We begin with a 63-residue minibinder that lay with its first helix against a hemerythrin-like domain-containing protein from Pseudomonadota.

The target: MPNALISTAPDFSQPIAVLKHCHDKIRQQLSTLQNLLDHVPQHGSDAQAQQAAHNVMRYFNQSAPHHHADEEHDLLPMLRATATGEDADLLQKLTPEILAEHQQMDRLWLSLNLQLTQIADGAPVQAAPLLSPQDVQQFSAIYSAHMEKEETWIAPMAKRIFNDQQMQQLGAAMQQRRGIPA

The starting design: QDGMSPDQFAEYLMIAKFLIEEAGERTGDREATRRALDRLYREMRAYAARHGVDEARFLELLQ

Predicted structure:
Amino acid sequence: MPNALISTAPDFSQPIAVLKHCHDKIRQQLSTLQNLLDHVPQHGSDAQAQQAAHNVMRYFNQSAPHHHADEEHDLLPMLRATATGEDADLLQKLTPEILAEHQQMDRLWLSLNLQLTQIADGAPVQAAPLLSPQDVQQFSAIYSAHMEKEETWIAPMAKRIFNDQQMQQLGAAMQQRRGIPA
Amino acid sequence: QDGMSPDQFAEYLMIAKFLIEEAGERTGDREATRRALDRLYREMRAYAARHGVDEARFLELLQ
Repeated sequence: MPNALISTAPDFSQPIAVLKHCHDKIRQQLSTLQNLLDHVPQHGSDAQAQQAAHNVMRYFNQSAPHHHADEEHDLLPMLRATATGEDADLLQKLTPEILAEHQQMDRLWLSLNLQLTQIADGAPVQAAPLLSPQDVQQFSAIYSAHMEKEETWIAPMAKRIFNDQQMQQLGAAMQQRRGIPA
Repeated sequence: QDGMSPDQFAEYLMIAKFLIEEAGERTGDREATRRALDRLYREMRAYAARHGVDEARFLELLQ
């Protein structure tokens, strides 16, 4: 029975839809990064820039690692255990690519996080940009291509081959990873 | 929700709002969707008050 003093946690019964929602949130954060590239040279690290930097940092430091762990520890292993034939061949090709992309995205994020911290702290404009256009472009390009690969090949496979018990299992793992009470 | 940090609670709000809206699209039940979103909004205000956090931190997540 849910605790009446504590609101019932959301039902992760549609985990593939939740994963897609995470991608949509990532796209929103990538757009904010691009807007910061345009904003900071003109306005400095003003209140709007500080809030935007904080929001981007919160998402990539807190939520994005949960999303990658969902894929690495639950979704992909479950797909590998389930898939046969052409699906298994595709997973064998794509899984190492996805894992390497997560690692590259993590490395690129470390640099951006430091840059964004300066903006979040109100650092004054300097001769060198506070936020590197090259770093933003590289991060956005790899993330966007990575998400497209997953939405094109991985999510449809899961929808096709997972049964209801596997969907429930995946959803429960995602919920627990985030510390959300059942 | 009382055991959640503000960052965990923010993630909860984003996912809960999405799930409420997704269910509303599937059912077409606009009134049930509105009631569920109202409950989530009240939950956010209660959390913010209990933890001394500015509710502005969470409001944009519910838009």

Along that helix, binder residues Y12, I15, F18 and L19 covered a largely nonpolar target patch including P10, F12, A17 and V18, while D7, E11 and M14 met more polar surroundings. Helix 3 approached target N55 and R58. Every structure here, and every gain, loss or tie, was computed rather than measured.

Each variant was built on the current lead, initially the starting design, and substitutions always refer to the binder. The first, E43Q, replaced a helix 2 glutamate that had no lasting contact with the target. It was expected to leave binding as it was. The glutamine found no partner either, so the charge here probably mattered little.

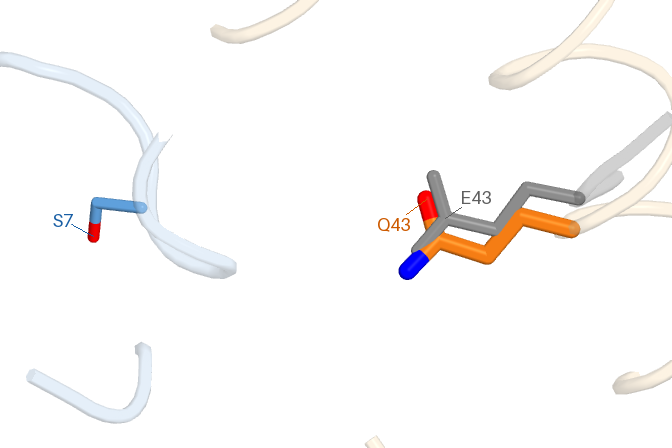
E43Q is shown with target S7, with the old side chain in gray, the new one in orange and the target in blue. Only one of the repeated predictions is pictured each time, with dashes for its possible hydrogen bonds; the text counts only contacts that most of the models share.

E11Y+E22Y changed two helix 1 glutamates. E11 had touched target S63, hydrogen-bonded to H66 and formed a salt bridge with R178, while E22 only grazed target Q14. With this pair, the binder was predicted to bind less tightly. It could not be placed reliably on the target. Losing E11's polar partners was a plausible cause, though the two substitutions came together.

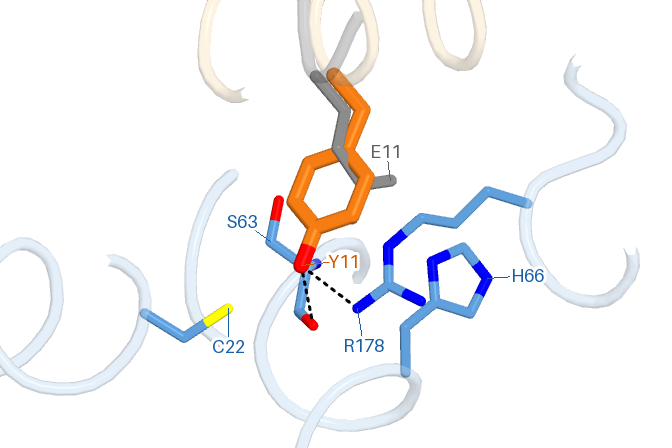
E11Y is shown with target C22, S63, H66 and R178.

F18L replaced a ring that rested on target A17, V18 and H21. The sequence containing it bound more loosely in the prediction. No dependable arrangement emerged, but leucine may have been unable to match the ring's broad, flat surface.

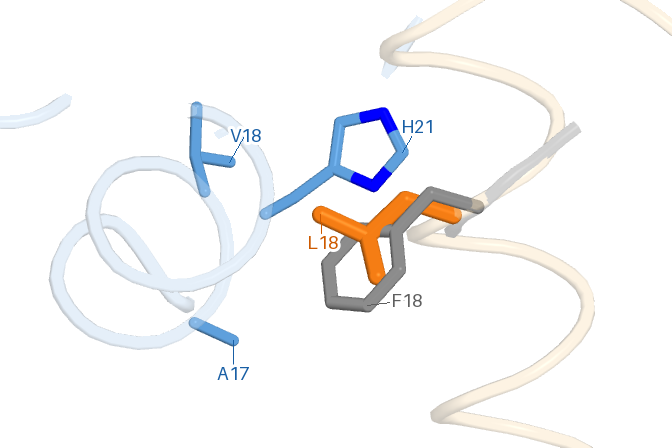
F18L appears with target A17, V18 and H21.

Q8K altered a helix 1 glutamine that brushed target Q62 and R178. It was expected to weaken binding. The binder's placement became uncertain, so repulsion between the lysine and target R178 remained only a guess.

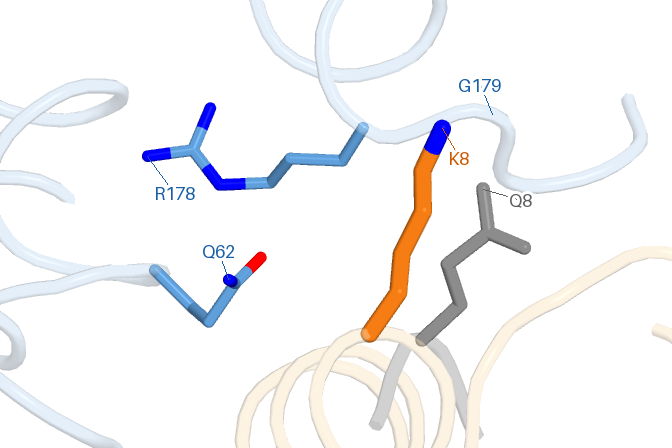
Q8K is drawn with target Q62, R178 and G179.

E22Y+R57F replaced the glutamate skimming target Q14 and a helix 3 arginine close to the like charge of target R58. With both, the modelled binder appeared to bind far more tightly, and this became the current lead. Y22 lay against target Q14 and A17, F57 against target R58, and binder L19 reached target V18. Relief of repulsion and added aromatic packing could both have helped, in unknown shares.

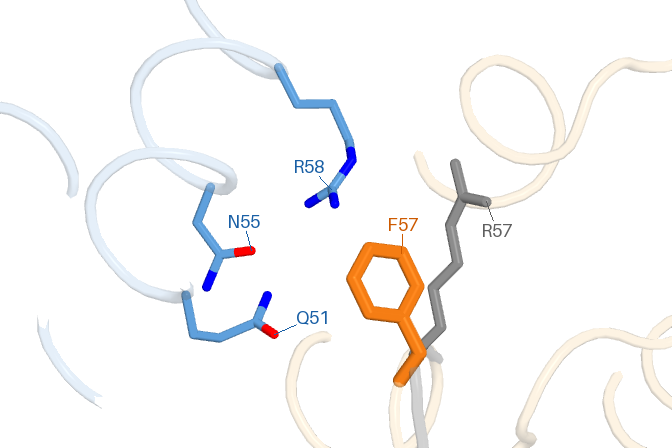
R57F is shown with target Q51, N55 and R58.

M4F+F18R changed a loop methionine resting on target I180 and the ring over target A17, V18 and H21. This sequence was computed to bind far more loosely, and it had no trustworthy position on the target. Putting a charge on a mostly nonpolar patch was probably costly, although M4F may have contributed.

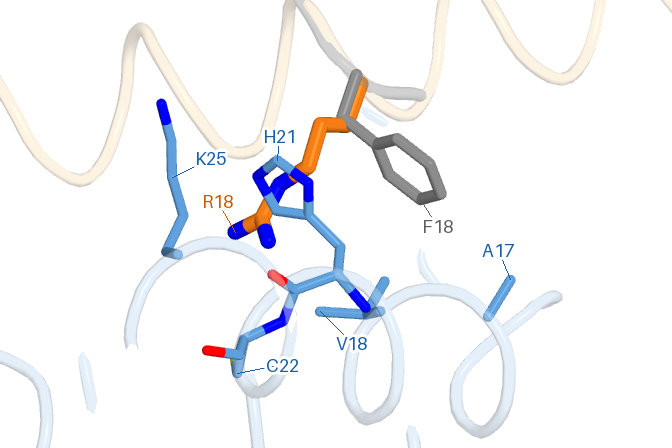
F18R, laid onto the earlier design's pose, appears with target A17, V18, H21, C22 and K25.

M14D replaced a helix 1 methionine lying against target K25 and Y59. It was expected to improve binding greatly, and it joined the current lead. The aspartate gave up Y59 but nestled against target H21 and K25, hydrogen-bonding to the histidine and forming a salt bridge with the lysine. A short acid apparently complemented these polar groups better than a greasy chain had.

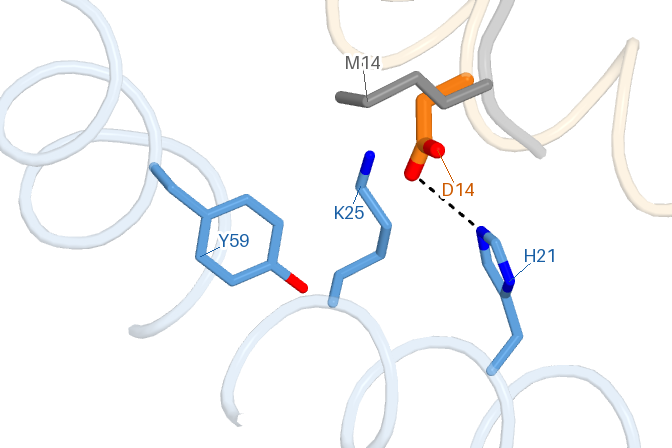
M14D is drawn with target H21, K25 and Y59.

A10D changed a helix 1 alanine that scarcely reached target R58. With it, the modelled binder appeared to bind about as tightly, and the current lead stayed. The aspartate did form a salt bridge with R58, but that may only have repaid the cost of drawing two charges away from water.

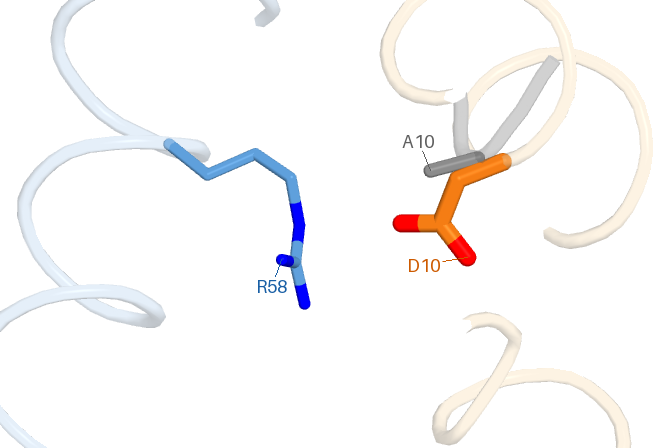
A10D is shown with target R58.

M4K+L19R replaced the methionine on target I180 and a leucine covering target P10, D11 and F12. The sequence containing them was predicted to bind more loosely. K4 hydrogen-bonded to the backbone of target R178 and G179, while R19 made only glancing contacts. Target R58 lost its salt bridge to binder D7 and its packing with F57. These losses, with the leucine's, probably outweighed new packing by binder A10 and I15.

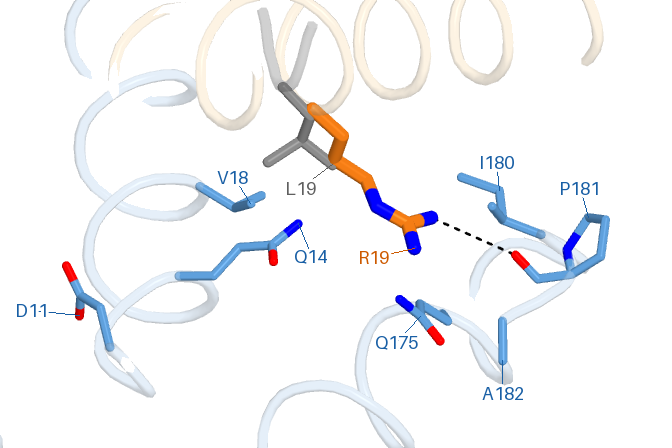
L19R appears with target residues including D11, Q14, V18 and I180.

E60K reversed the charge of a helix 3 residue hydrogen-bonded to target N55. It was expected to leave binding much the same, and it was not kept. The lysine had no stable partner, suggesting that the old bond was dispensable, or offset by a new backbone hydrogen bond between binder D7 and target Q62.

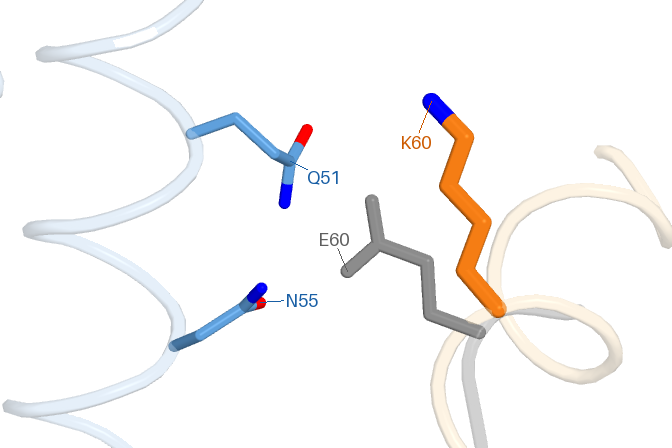
E60K is drawn with target Q51 and N55.

D7E+Y22S lengthened an aspartate that touched target Q62 and paired with R58, and removed the ring on target Q14 and A17. With these substitutions, the binder was computed to bind less tightly. E7 kept both neighbours but lost the salt bridge, S22 made no lasting contact, and the binder shifted, bringing its Y12 to target I6 and T8. Either substitution could have been responsible.

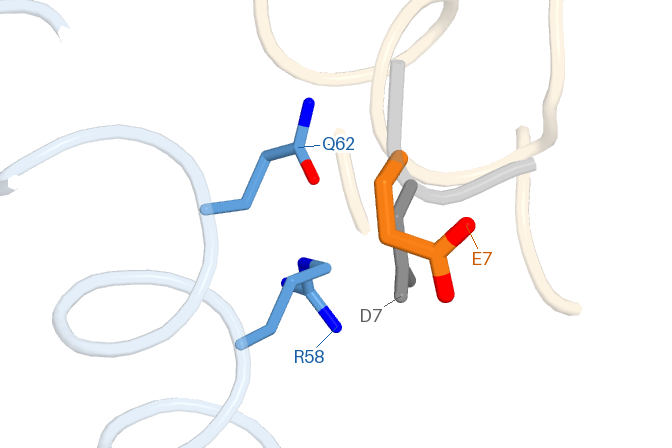
D7E is shown with target R58 and Q62.

F18Y added a hydroxyl to the ring on target A17, V18 and H21. This sequence bound more loosely in the prediction. The tyrosine stayed on A17 and H21 and hydrogen-bonded to the A17 backbone, but it left V18, and binder L19 left target D11. Making room for the hydroxyl seemingly disturbed a fit particular to phenylalanine.

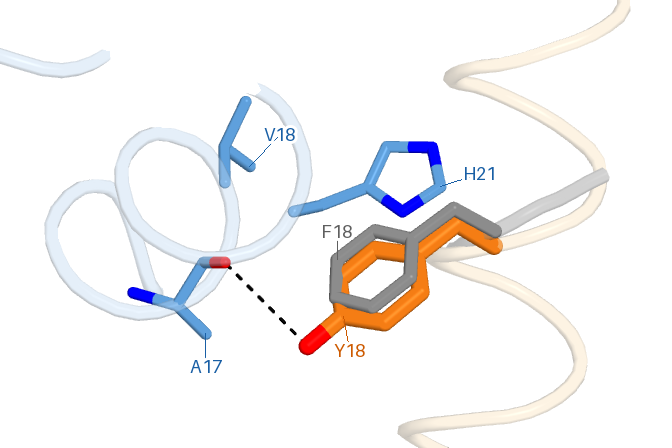
F18Y appears with target A17, V18 and H21.

E11N shortened and neutralized the glutamate engaging target S63, H66 and R178. It was expected to weaken binding sharply. The asparagine managed only a hydrogen bond to S63, the binder moved, and its D7 lost the salt bridge to target R58. This site likely needed glutamate's combination of reach and charge.

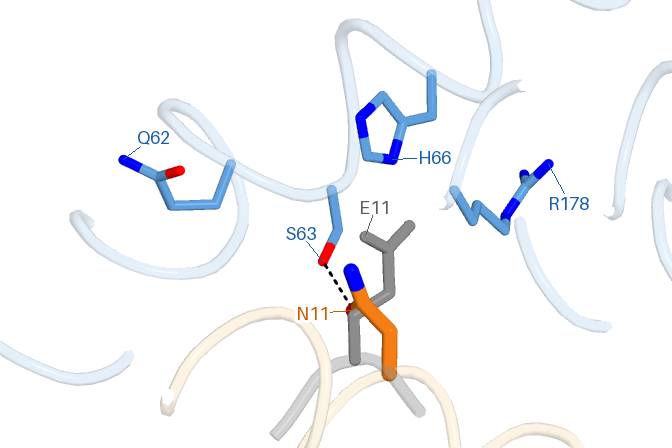
E11N is drawn with target Q62, S63, H66 and R178.

F57Y added a hydroxyl to the helix 3 ring lying on target R58. With it, the modelled binder appeared to bind more tightly, and it became the current lead. The tyrosine touched both target H54 and R58, with a backbone hydrogen bond to the latter. Binder A10 settled against R58 and E11 hydrogen-bonded to target Q62, although D7 lost its salt bridge. The broader contact probably explained the gain.

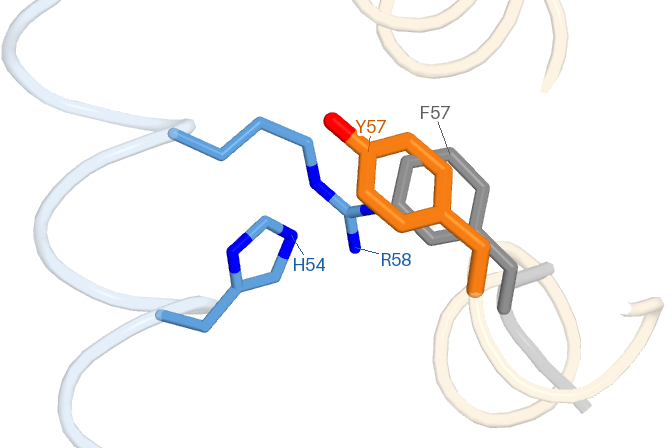
F57Y is shown with target H54 and R58.

I15L reshaped a helix 1 side chain touching target F12 and R178. The sequence containing it bound with roughly unchanged predicted tightness, so isoleucine stayed. Leucine kept only F12, suggesting that this nonpolar contact was the more important one.

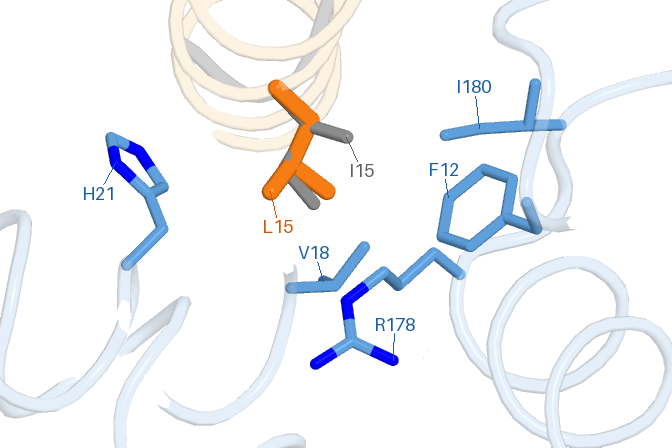
I15L appears with target F12, V18, H21, R178 and I180.

I15R gave that same position, against target F12 and R178, a positive charge. It was expected to weaken binding greatly. The arginine touched both, plus target V18, but brought its charge close to R178, while binder D7 and A10 came off target R58. Repulsion in a partly nonpolar setting was the likely cause.

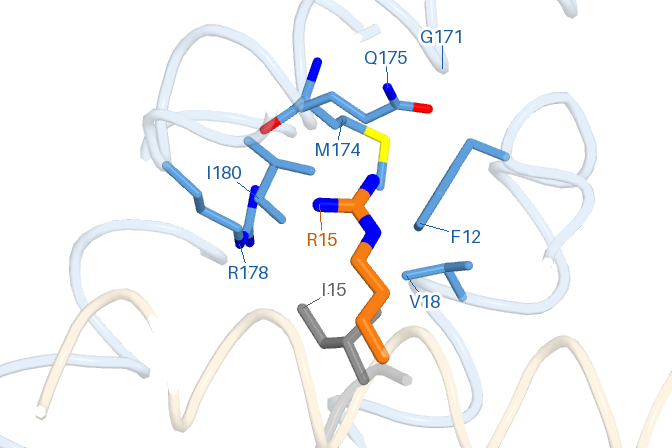
I15R is drawn with target residues including F12, V18 and R178.

L19F+Y57D replaced the leucine on target P10, D11 and F12 and the tyrosine on target H54 and R58. With both, the binder was predicted to bind less tightly. F19 traded target F12 for Q14 and V18. D57 kept the backbone hydrogen bond to R58 but none of the ring's packing. That loss may have mattered, though its effect could not be separated from L19F.

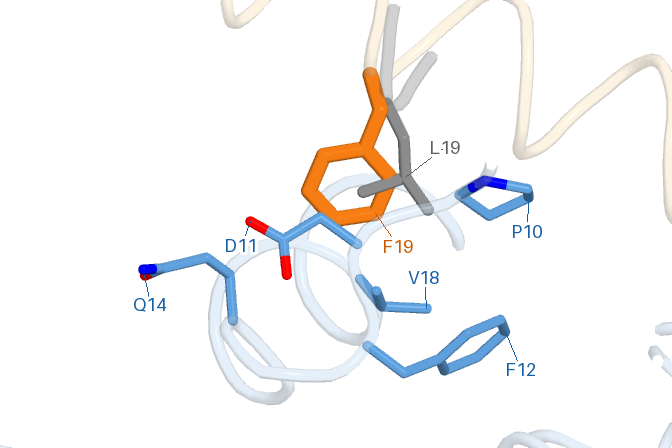
L19F is shown with target P10, D11, F12, Q14 and V18.

The best design overall thus carried M14D+E22Y+R57Y. It was predicted to bind far better than the start, with a confidently modelled interface.

Its sequence: QDGMSPDQFAEYLDIAKFLIEYAGERTGDREATRRALDRLYREMRAYAARHGVDEAYFLELLQ

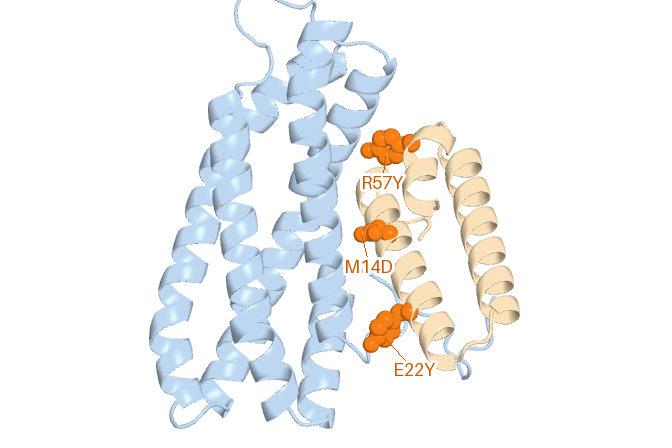
The whole final complex shows the target in pale blue and the binder in pale orange, with side chains that differ from the start as orange spheres.

So what did this target want? The predictions favored a first helix with two kinds of chemistry. Its acids met polar partners: glutamate at binder position 11 reached target H66 and R178, and aspartate at 14 met target H21 and K25. Its nonpolar residues covered the neighbouring patch, with phenylalanine at 18, isoleucine or leucine at 15, and leucine retained at 19. They also favored rings at 22, against target Q14 and A17, and at 57, against target R58, although these arrived together. At 57, tyrosine outranked phenylalanine.

The predictions argued against positive charge at binder positions 8 and 15, near target R178, and, less directly, at 18, 19 and 57. They also disfavored replacing the acid at 11, or shrinking or hydroxylating the side chain at 18. An extra hydrogen bond or salt bridge was not enough by itself: the favored variants combined compatible charges with close packing.